Target, a cadherin domain of human Cadherin-6: SKLAYILQIREDAQINTTIGSVTAQDPDAARNPVKYSVDRHTDMDRIFNIDSGNGSIFTSKLLDRETLLWHNITVIATEINNPKQSSRVPLYIKVLDVNDNAP

Starting binder, a nanobody: QVQLVETGGGLVQAGGSLRLSCAASGNIFSINLMGWFRQAPGKQRELVAAIDRDGSTKYADSVKGRFTISRDNTKGSVYLQMNSLKPEDTAVYYCAASAEVSKYLYQNYWGRGTQVTVSS

Structure prediction before any mutation:
Amino acid sequence: SKLAYILQIREDAQINTTIGSVTAQDPDAARNPVKYSVDRHTDMDRIFNIDSGNGSIFTSKLLDRETLLWHNITVIATEINNPKQSSRVPLYIKVLDVNDNAP
Amino acid sequence: QVQLVETGGGLVQAGGSLRLSCAASGNIFSINLMGWFRQAPGKQRELVAAIDRDGSTKYADSVKGRFTISRDNTKGSVYLQMNSLKPEDTAVYYCAASAEVSKYLYQNYWGRGTQVTVSS
């Protein structure tokens, strides 16, 4: 099936804060290694990045909730041994007010 | 852990209405964000509407003005009122919740989905 992710991050998050991870491989098919990347057209300000090997999503810039409450970005998983084979996974990332996360 | 159960799907004629309900159980106080996604055959799962604990909402452009999301934080329930339904709204609708696991880290929970079919 095609998956999507809904993620959240506090607006006060520092750069390089991990917010979640993505898995886009076909779980029971041939285990072709994939690398992950962000479709930069969906994140022109380069606010988010992804570890190419393990799919961990992390921040690359400080967040500004007044600028954008929601980020709709796409992760691309590309087969290392067959680079023309890729899949796209949408991520919906909500920027949270600090008070929403304070106990 | 959080469990989500959807109800309210079915078959309806174009122009009609349906109301979807999703009940959360388990550690419902860890949930900040709830919402509805939909997936038609062969299509990517897409966000329909989301609502946070404070009642702030987001809608897909294709449903604005027709769909309304609401939430009861006490019950851990979220609802989707779908009016003026069109055949292109036909999909499996999934309830989703994002719950805090640790500082800065959230986990998604999904229901099994409920079919909505809009006939022309």

The site centers on target strand residues, including I6, Q8, W70, Y92 and K94, which the nanobody meets with its framework and all three CDR loops. Residues are numbered sequentially along each chain, not by an antibody scheme. Every structure and binding outcome here is a computational prediction, not a measurement. Each candidate makes one swap in the baseline, the best binder so far.

Q: A50N changes a CDR2 alanine that rests against target W70. Does predicted binding drop?

A: Yes, steeply. The variant has no reliable pose, so its contacts are unknown. The space beside the tryptophan may be too tight for a larger, polar group.

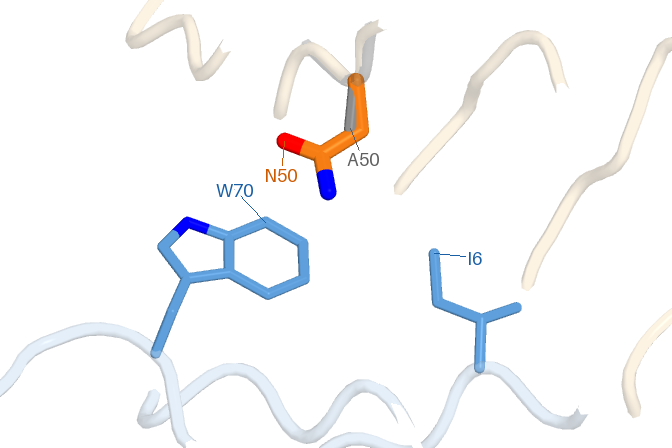
A50N near target I6 and W70, with the variant laid onto the earlier pose, the old side chain gray, the new one orange and target residues blue. The close-ups each come from a single predicted structure, whose polar contacts are dashed; only those that persist from model to model count as bonds in the text.

Q: Y106Q replaces a CDR3 tyrosine lying against target Q8 and L96. Where does it land relative to the baseline?

A: Far above it in predicted binding, and it becomes the baseline. The glutamine keeps the Q8 contact, leaves L96 and forms a backbone-to-backbone hydrogen bond with target I19. Binder S98 shifts from target Q8 to I6, and binder R45 meets target A4. A slimmer, neutral polar side chain probably lets the loop settle closer.

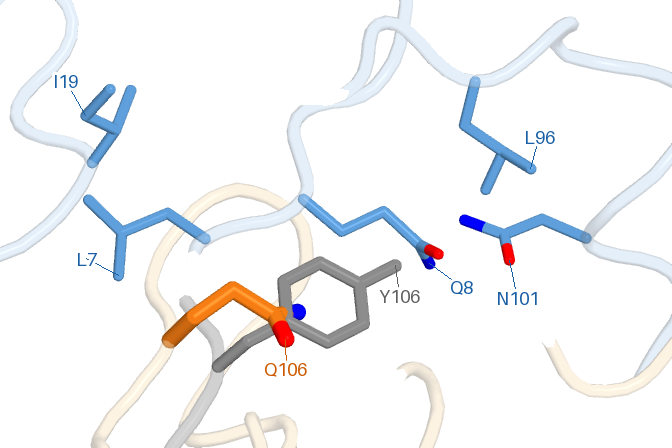
Y106Q with target L7, Q8, I19 and L96.

Q: L105M alters a CDR3 leucine that covers target T18, I19 and G20. Would the modelled grip loosen?

A: Yes, it would. Methionine touches the same residues, though binder Y104 loses its packing against target D12. Leucine's branched, less flexible shape may seat the loop better.

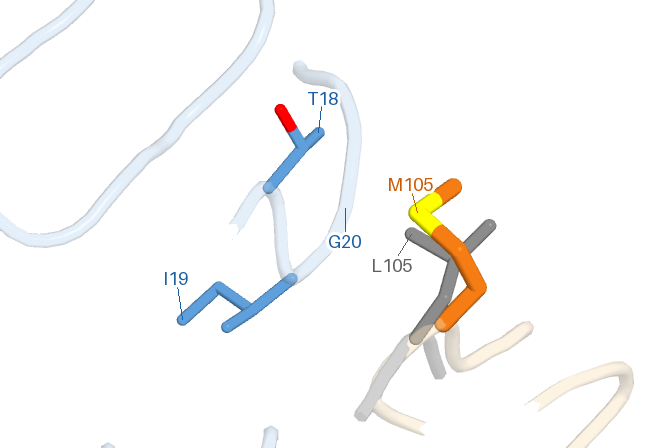
L105M with target T18, I19 and G20.

Q: K58I swaps a CDR2 lysine lying along target W70. Is it correct that this variant outperforms the baseline?

A: No, it is predicted to underperform badly. Isoleucine still touches W70, while binder Y104 loses a hydrogen bond to target D12. A long, positively charged side chain may suit the aromatic ring better than a short, branched one.

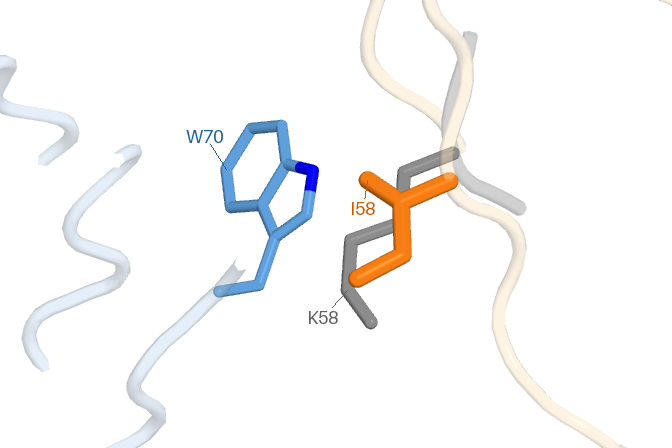
K58I beside target W70.

Q: L33F changes a CDR1 leucine nestled among target I6, W70 and K94. Is it expected to be affinity-enhancing, affinity-reducing or neutral?

A: Strongly affinity-reducing, with no dependable pose. Phenylalanine is also hydrophobic, but its rigid ring probably fits poorly among these neighbors.

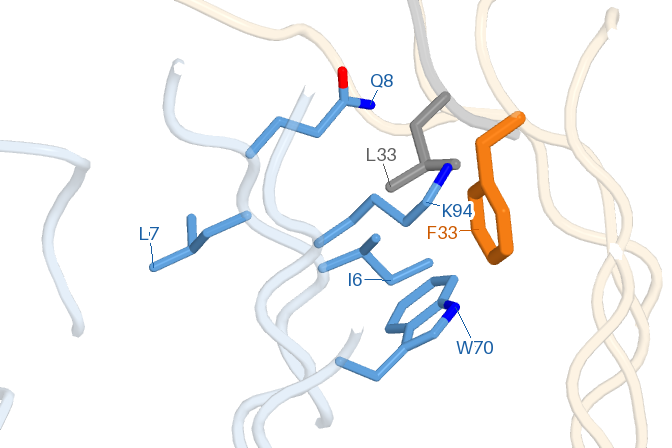
L33F with target I6, Q8, W70 and K94.

Q: Q106R replaces the glutamine that touches target Q8 and shares a backbone hydrogen bond with I19. Is predicted binding preserved, improved or reduced?

A: Greatly reduced, and no trustworthy pose emerges. Arginine's extra length and charge may be hard to accommodate so near the target's backbone.

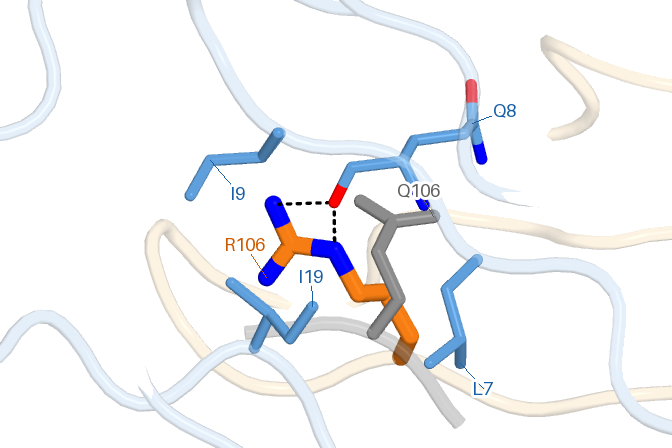
Q106R with target L7, Q8, I9 and I19.

Q: S98V changes a CDR3 serine that touches target I6 and hydrogen-bonds to its backbone. Does predicted binding drop?

A: No, it holds steady, and serine stays. Valine gives up the hydrogen bond but lies against I6 and Q8, while binder N32 and Q106 gain hydrogen bonds to target Q8. The gains and losses plausibly cancel.

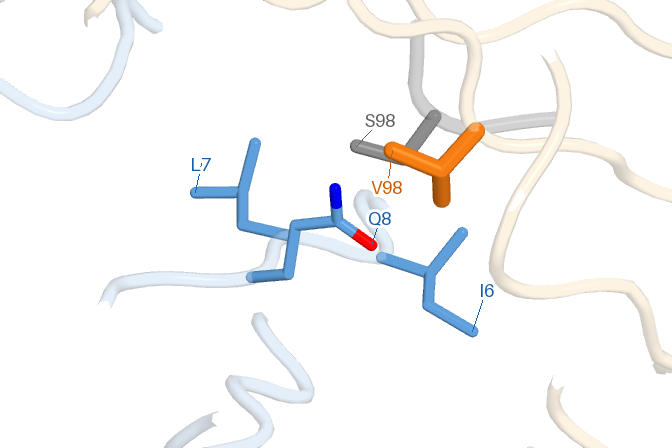
S98V with target I6, L7 and Q8.

Q: Q106L puts leucine in place of the glutamine that meets target Q8 and I19. Where does it land against the baseline?

A: Far below it in the prediction. Leucine contacts target L7 and Q8, but the backbone bond to I19 disappears. Since leucine is close to glutamine in size, the position likely needs polarity as well as fit.

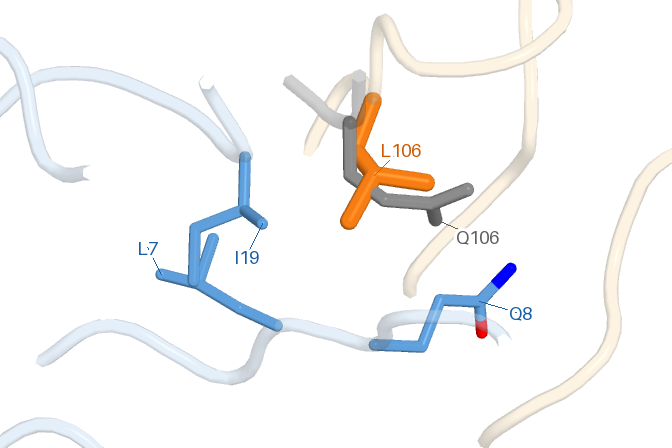
Q106L with target L7, Q8 and I19.

Q: Y104I replaces a CDR3 tyrosine that spans target R10, D12, A13 and T17 and hydrogen-bonds to D12. Would the modelled grip loosen?

A: Yes, greatly. Isoleucine only grazes target T18, I19 and G20. It lacks the tyrosine's reach and hydroxyl, which probably help anchor the loop.

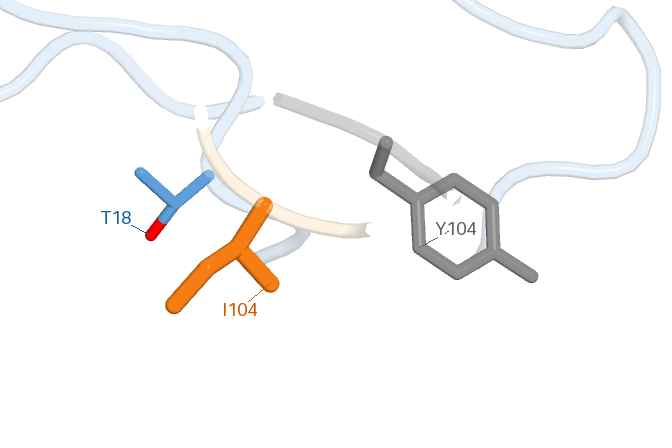
Y104I near target T18, with the old binder laid onto the new pose.

Q: K58V puts valine where the lysine lies along target W70. Does this variant outperform the baseline?

A: No, its predicted binding falls far short. Valine touches W70, but binder L33 loses its own contact with that ring. As with isoleucine, a hydrophobic contact seems a poor substitute for lysine's length and charge.

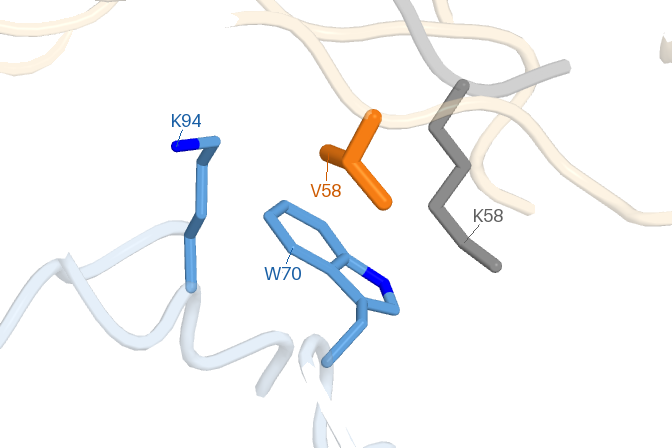
K58V with target W70 and K94.

Q: A50P replaces the alanine against target W70. How is its effect on predicted affinity classified?

A: As affinity-reducing. Proline keeps the W70 contact, so the contacts do not explain the loss. Its ring adds bulk and removes a backbone NH, either of which could disturb this spot.

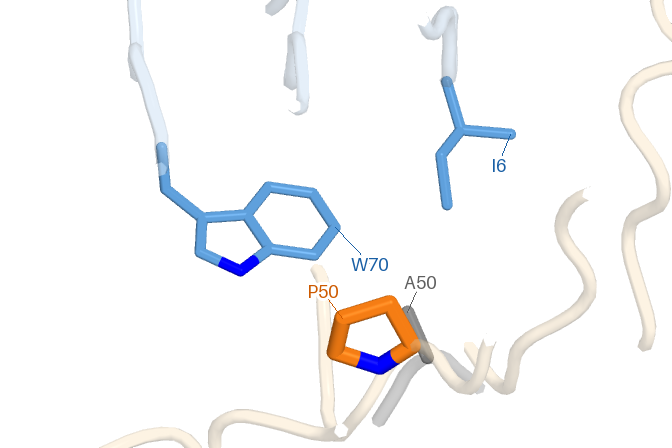
A50P with target I6 and W70.

Q: Q106P swaps out the glutamine that meets target Q8 and the I19 backbone. Is modelled binding preserved, improved or reduced?

A: Sharply reduced. Proline sits against target I19 and G20, losing both the Q8 contact and the backbone bond. It cannot donate a hydrogen bond and stiffens the chain, which likely prevents the close fit that glutamine allows.

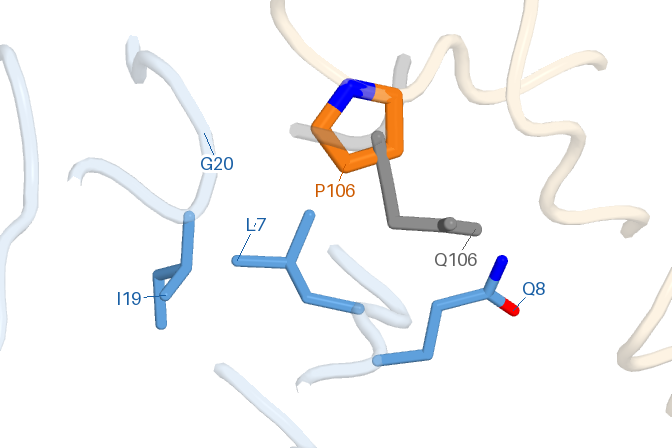
Q106P with target L7, Q8, I19 and G20.

Q: D52N alters a CDR2 aspartate that forms a salt bridge with target K94. Does predicted binding drop?

A: Yes, by a wide margin. Asparagine merely brushes target Q8, K94 and L96, and binder Y104 loses its hydrogen bond to target D12. The two side chains are nearly the same shape, so the missing negative charge is the likely cause.

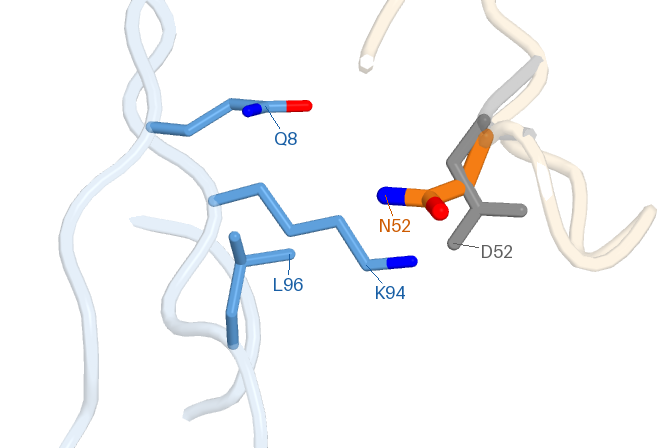
D52N with target Q8, K94 and L96.

Q: L33I replaces the leucine among target I6, W70 and K94 with its isomer. Where does it land relative to the baseline?

A: Far below it in predicted binding. Isoleucine keeps those contacts and adds target Q8, though binder R45 leaves target A4 and the bond from binder Y104 to target D12 is lost. The local contacts offer no explanation, but branching nearer the backbone may shift how the nanobody sits.

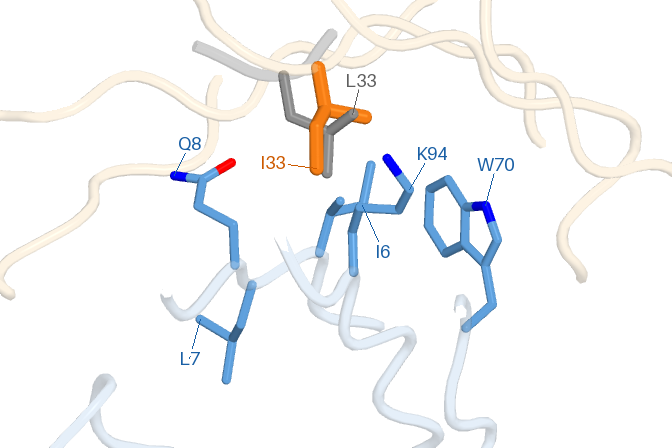
L33I with target I6, Q8, W70 and K94.

Q: L105R changes the leucine covering target T18, I19 and G20. Would the grip be expected to loosen?

A: Yes, it loosens in the model. Arginine only skims T18 and I19, and binder Q106 trades its backbone-to-backbone bond with target I19 for side-chain bonds. Like methionine, this long, flexible residue seems to fit the patch less well than compact leucine.

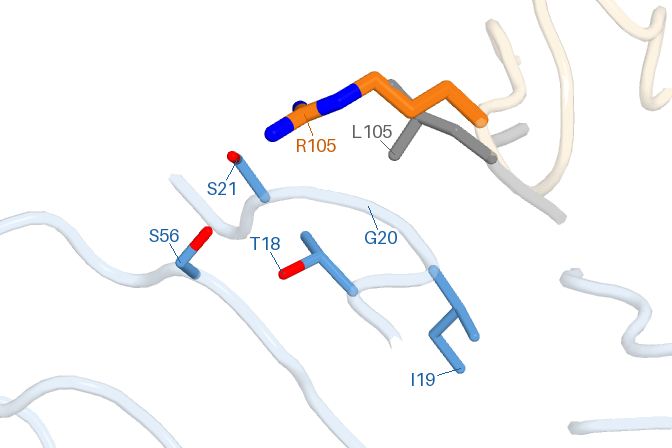
L105R with target T18, I19, G20 and S21.

Q: Y104M replaces the tyrosine that reaches target R10, D12, A13 and T17. Is it correct that it outperforms the baseline?

A: No, it is predicted to underperform. Methionine touches target T17 and T18 but makes no hydrogen bond to D12. Its length may preserve some packing, which would account for a milder loss than with isoleucine.

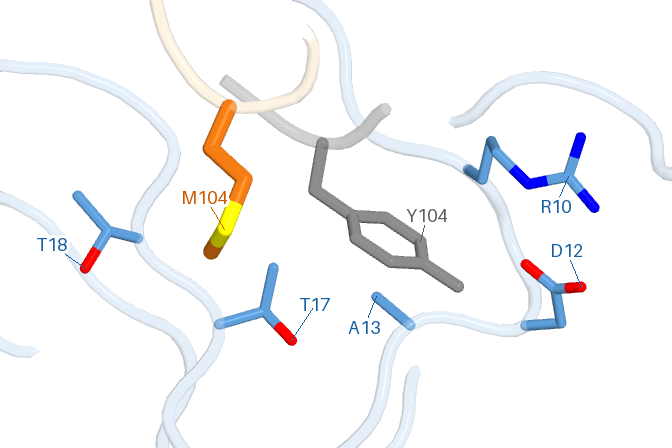
Y104M with target R10, D12, A13, T17 and T18.

Q: S98N changes the serine that touches target I6 and bonds to its backbone. Is it predicted to be affinity-enhancing, affinity-reducing or neutral?

A: Affinity-enhancing, and it becomes the baseline. Asparagine keeps the hydrogen bond, though not the packing. Binder N32 and Q106 gain hydrogen bonds to target Q8, while binder K103 and Y104 leave target R10, ending a close approach of like charges between K103 and R10. Valine brought similar shifts without a gain, so the advantage probably lies in having them while retaining the I6 bond.

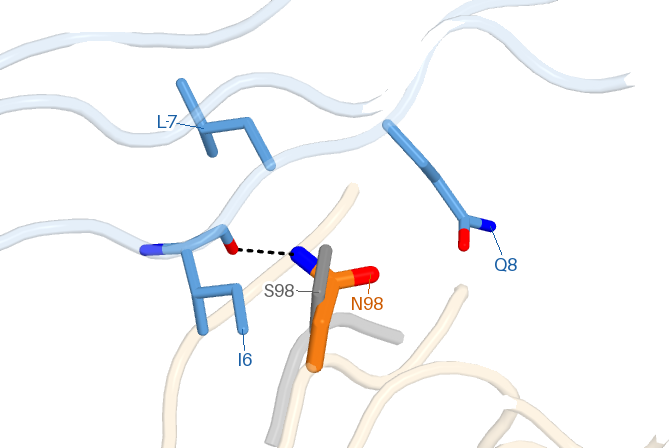
S98N with target I6, L7 and Q8.

Q: K58R puts arginine in place of the lysine along target W70. Is predicted binding preserved, improved or reduced?

A: Preserved, and lysine stays. Arginine lies against W70 and adds a hydrogen bond to target N72, with no clear benefit. Length and positive charge, shared by both residues, appear to be what matters.

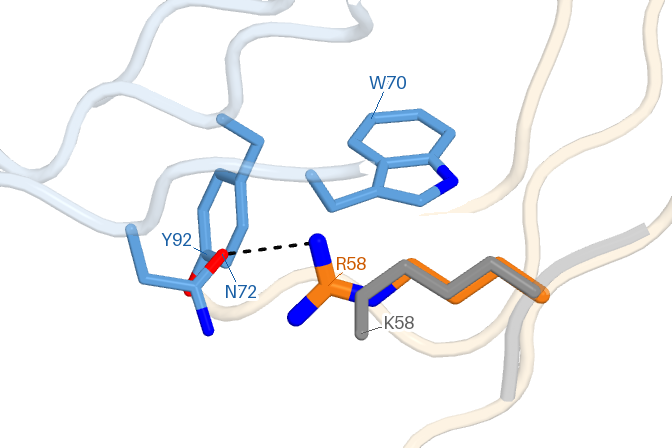
K58R with target W70, N72 and Y92.

The best design overall is Y106Q/S98N, which has a confidently modelled interface and is predicted to bind far better than the starting nanobody.

Final sequence: QVQLVETGGGLVQAGGSLRLSCAASGNIFSINLMGWFRQAPGKQRELVAAIDRDGSTKYADSVKGRFTISRDNTKGSVYLQMNSLKPEDTAVYYCAANAEVSKYLQQNYWGRGTQVTVSS

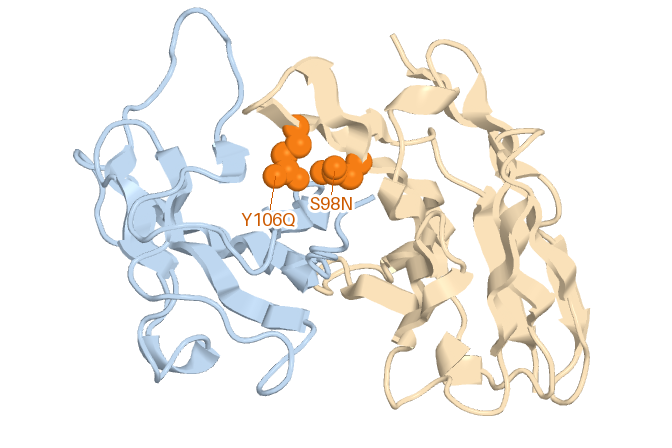
The final complex, with the target pale blue, the binder pale orange and the side chains that differ from the start as orange spheres.

Q: What does this target want from a binder?

A: The predictions favor neutral polar side chains along the target's exposed backbone. Binder N98 and N108 hydrogen-bond to the backbone of target I6, and Q106 to that of target Q8 and I19. At 106, tyrosine, arginine, leucine and proline all fare far worse than glutamine.

Around target W70, they favor a close match in shape: leucine at binder position 33, alanine at 50, and lysine or arginine at 58. Binder D52 should keep its negative charge opposite target K94. Tyrosine at 104 and leucine at 105 beat the alternatives tried, although neither is a main contact in the final model. Binder framework residues F37, R45, L47 and W110 together cover target A4, I6 and Y92, but no swap tests them.

The predictions argue against extra bulk at 33 or 50, short branched residues at 58, and proline at 50 or 106. Even swaps as conservative as L33I and D52N cost a great deal of predicted binding, and an added contact is no guarantee of a gain.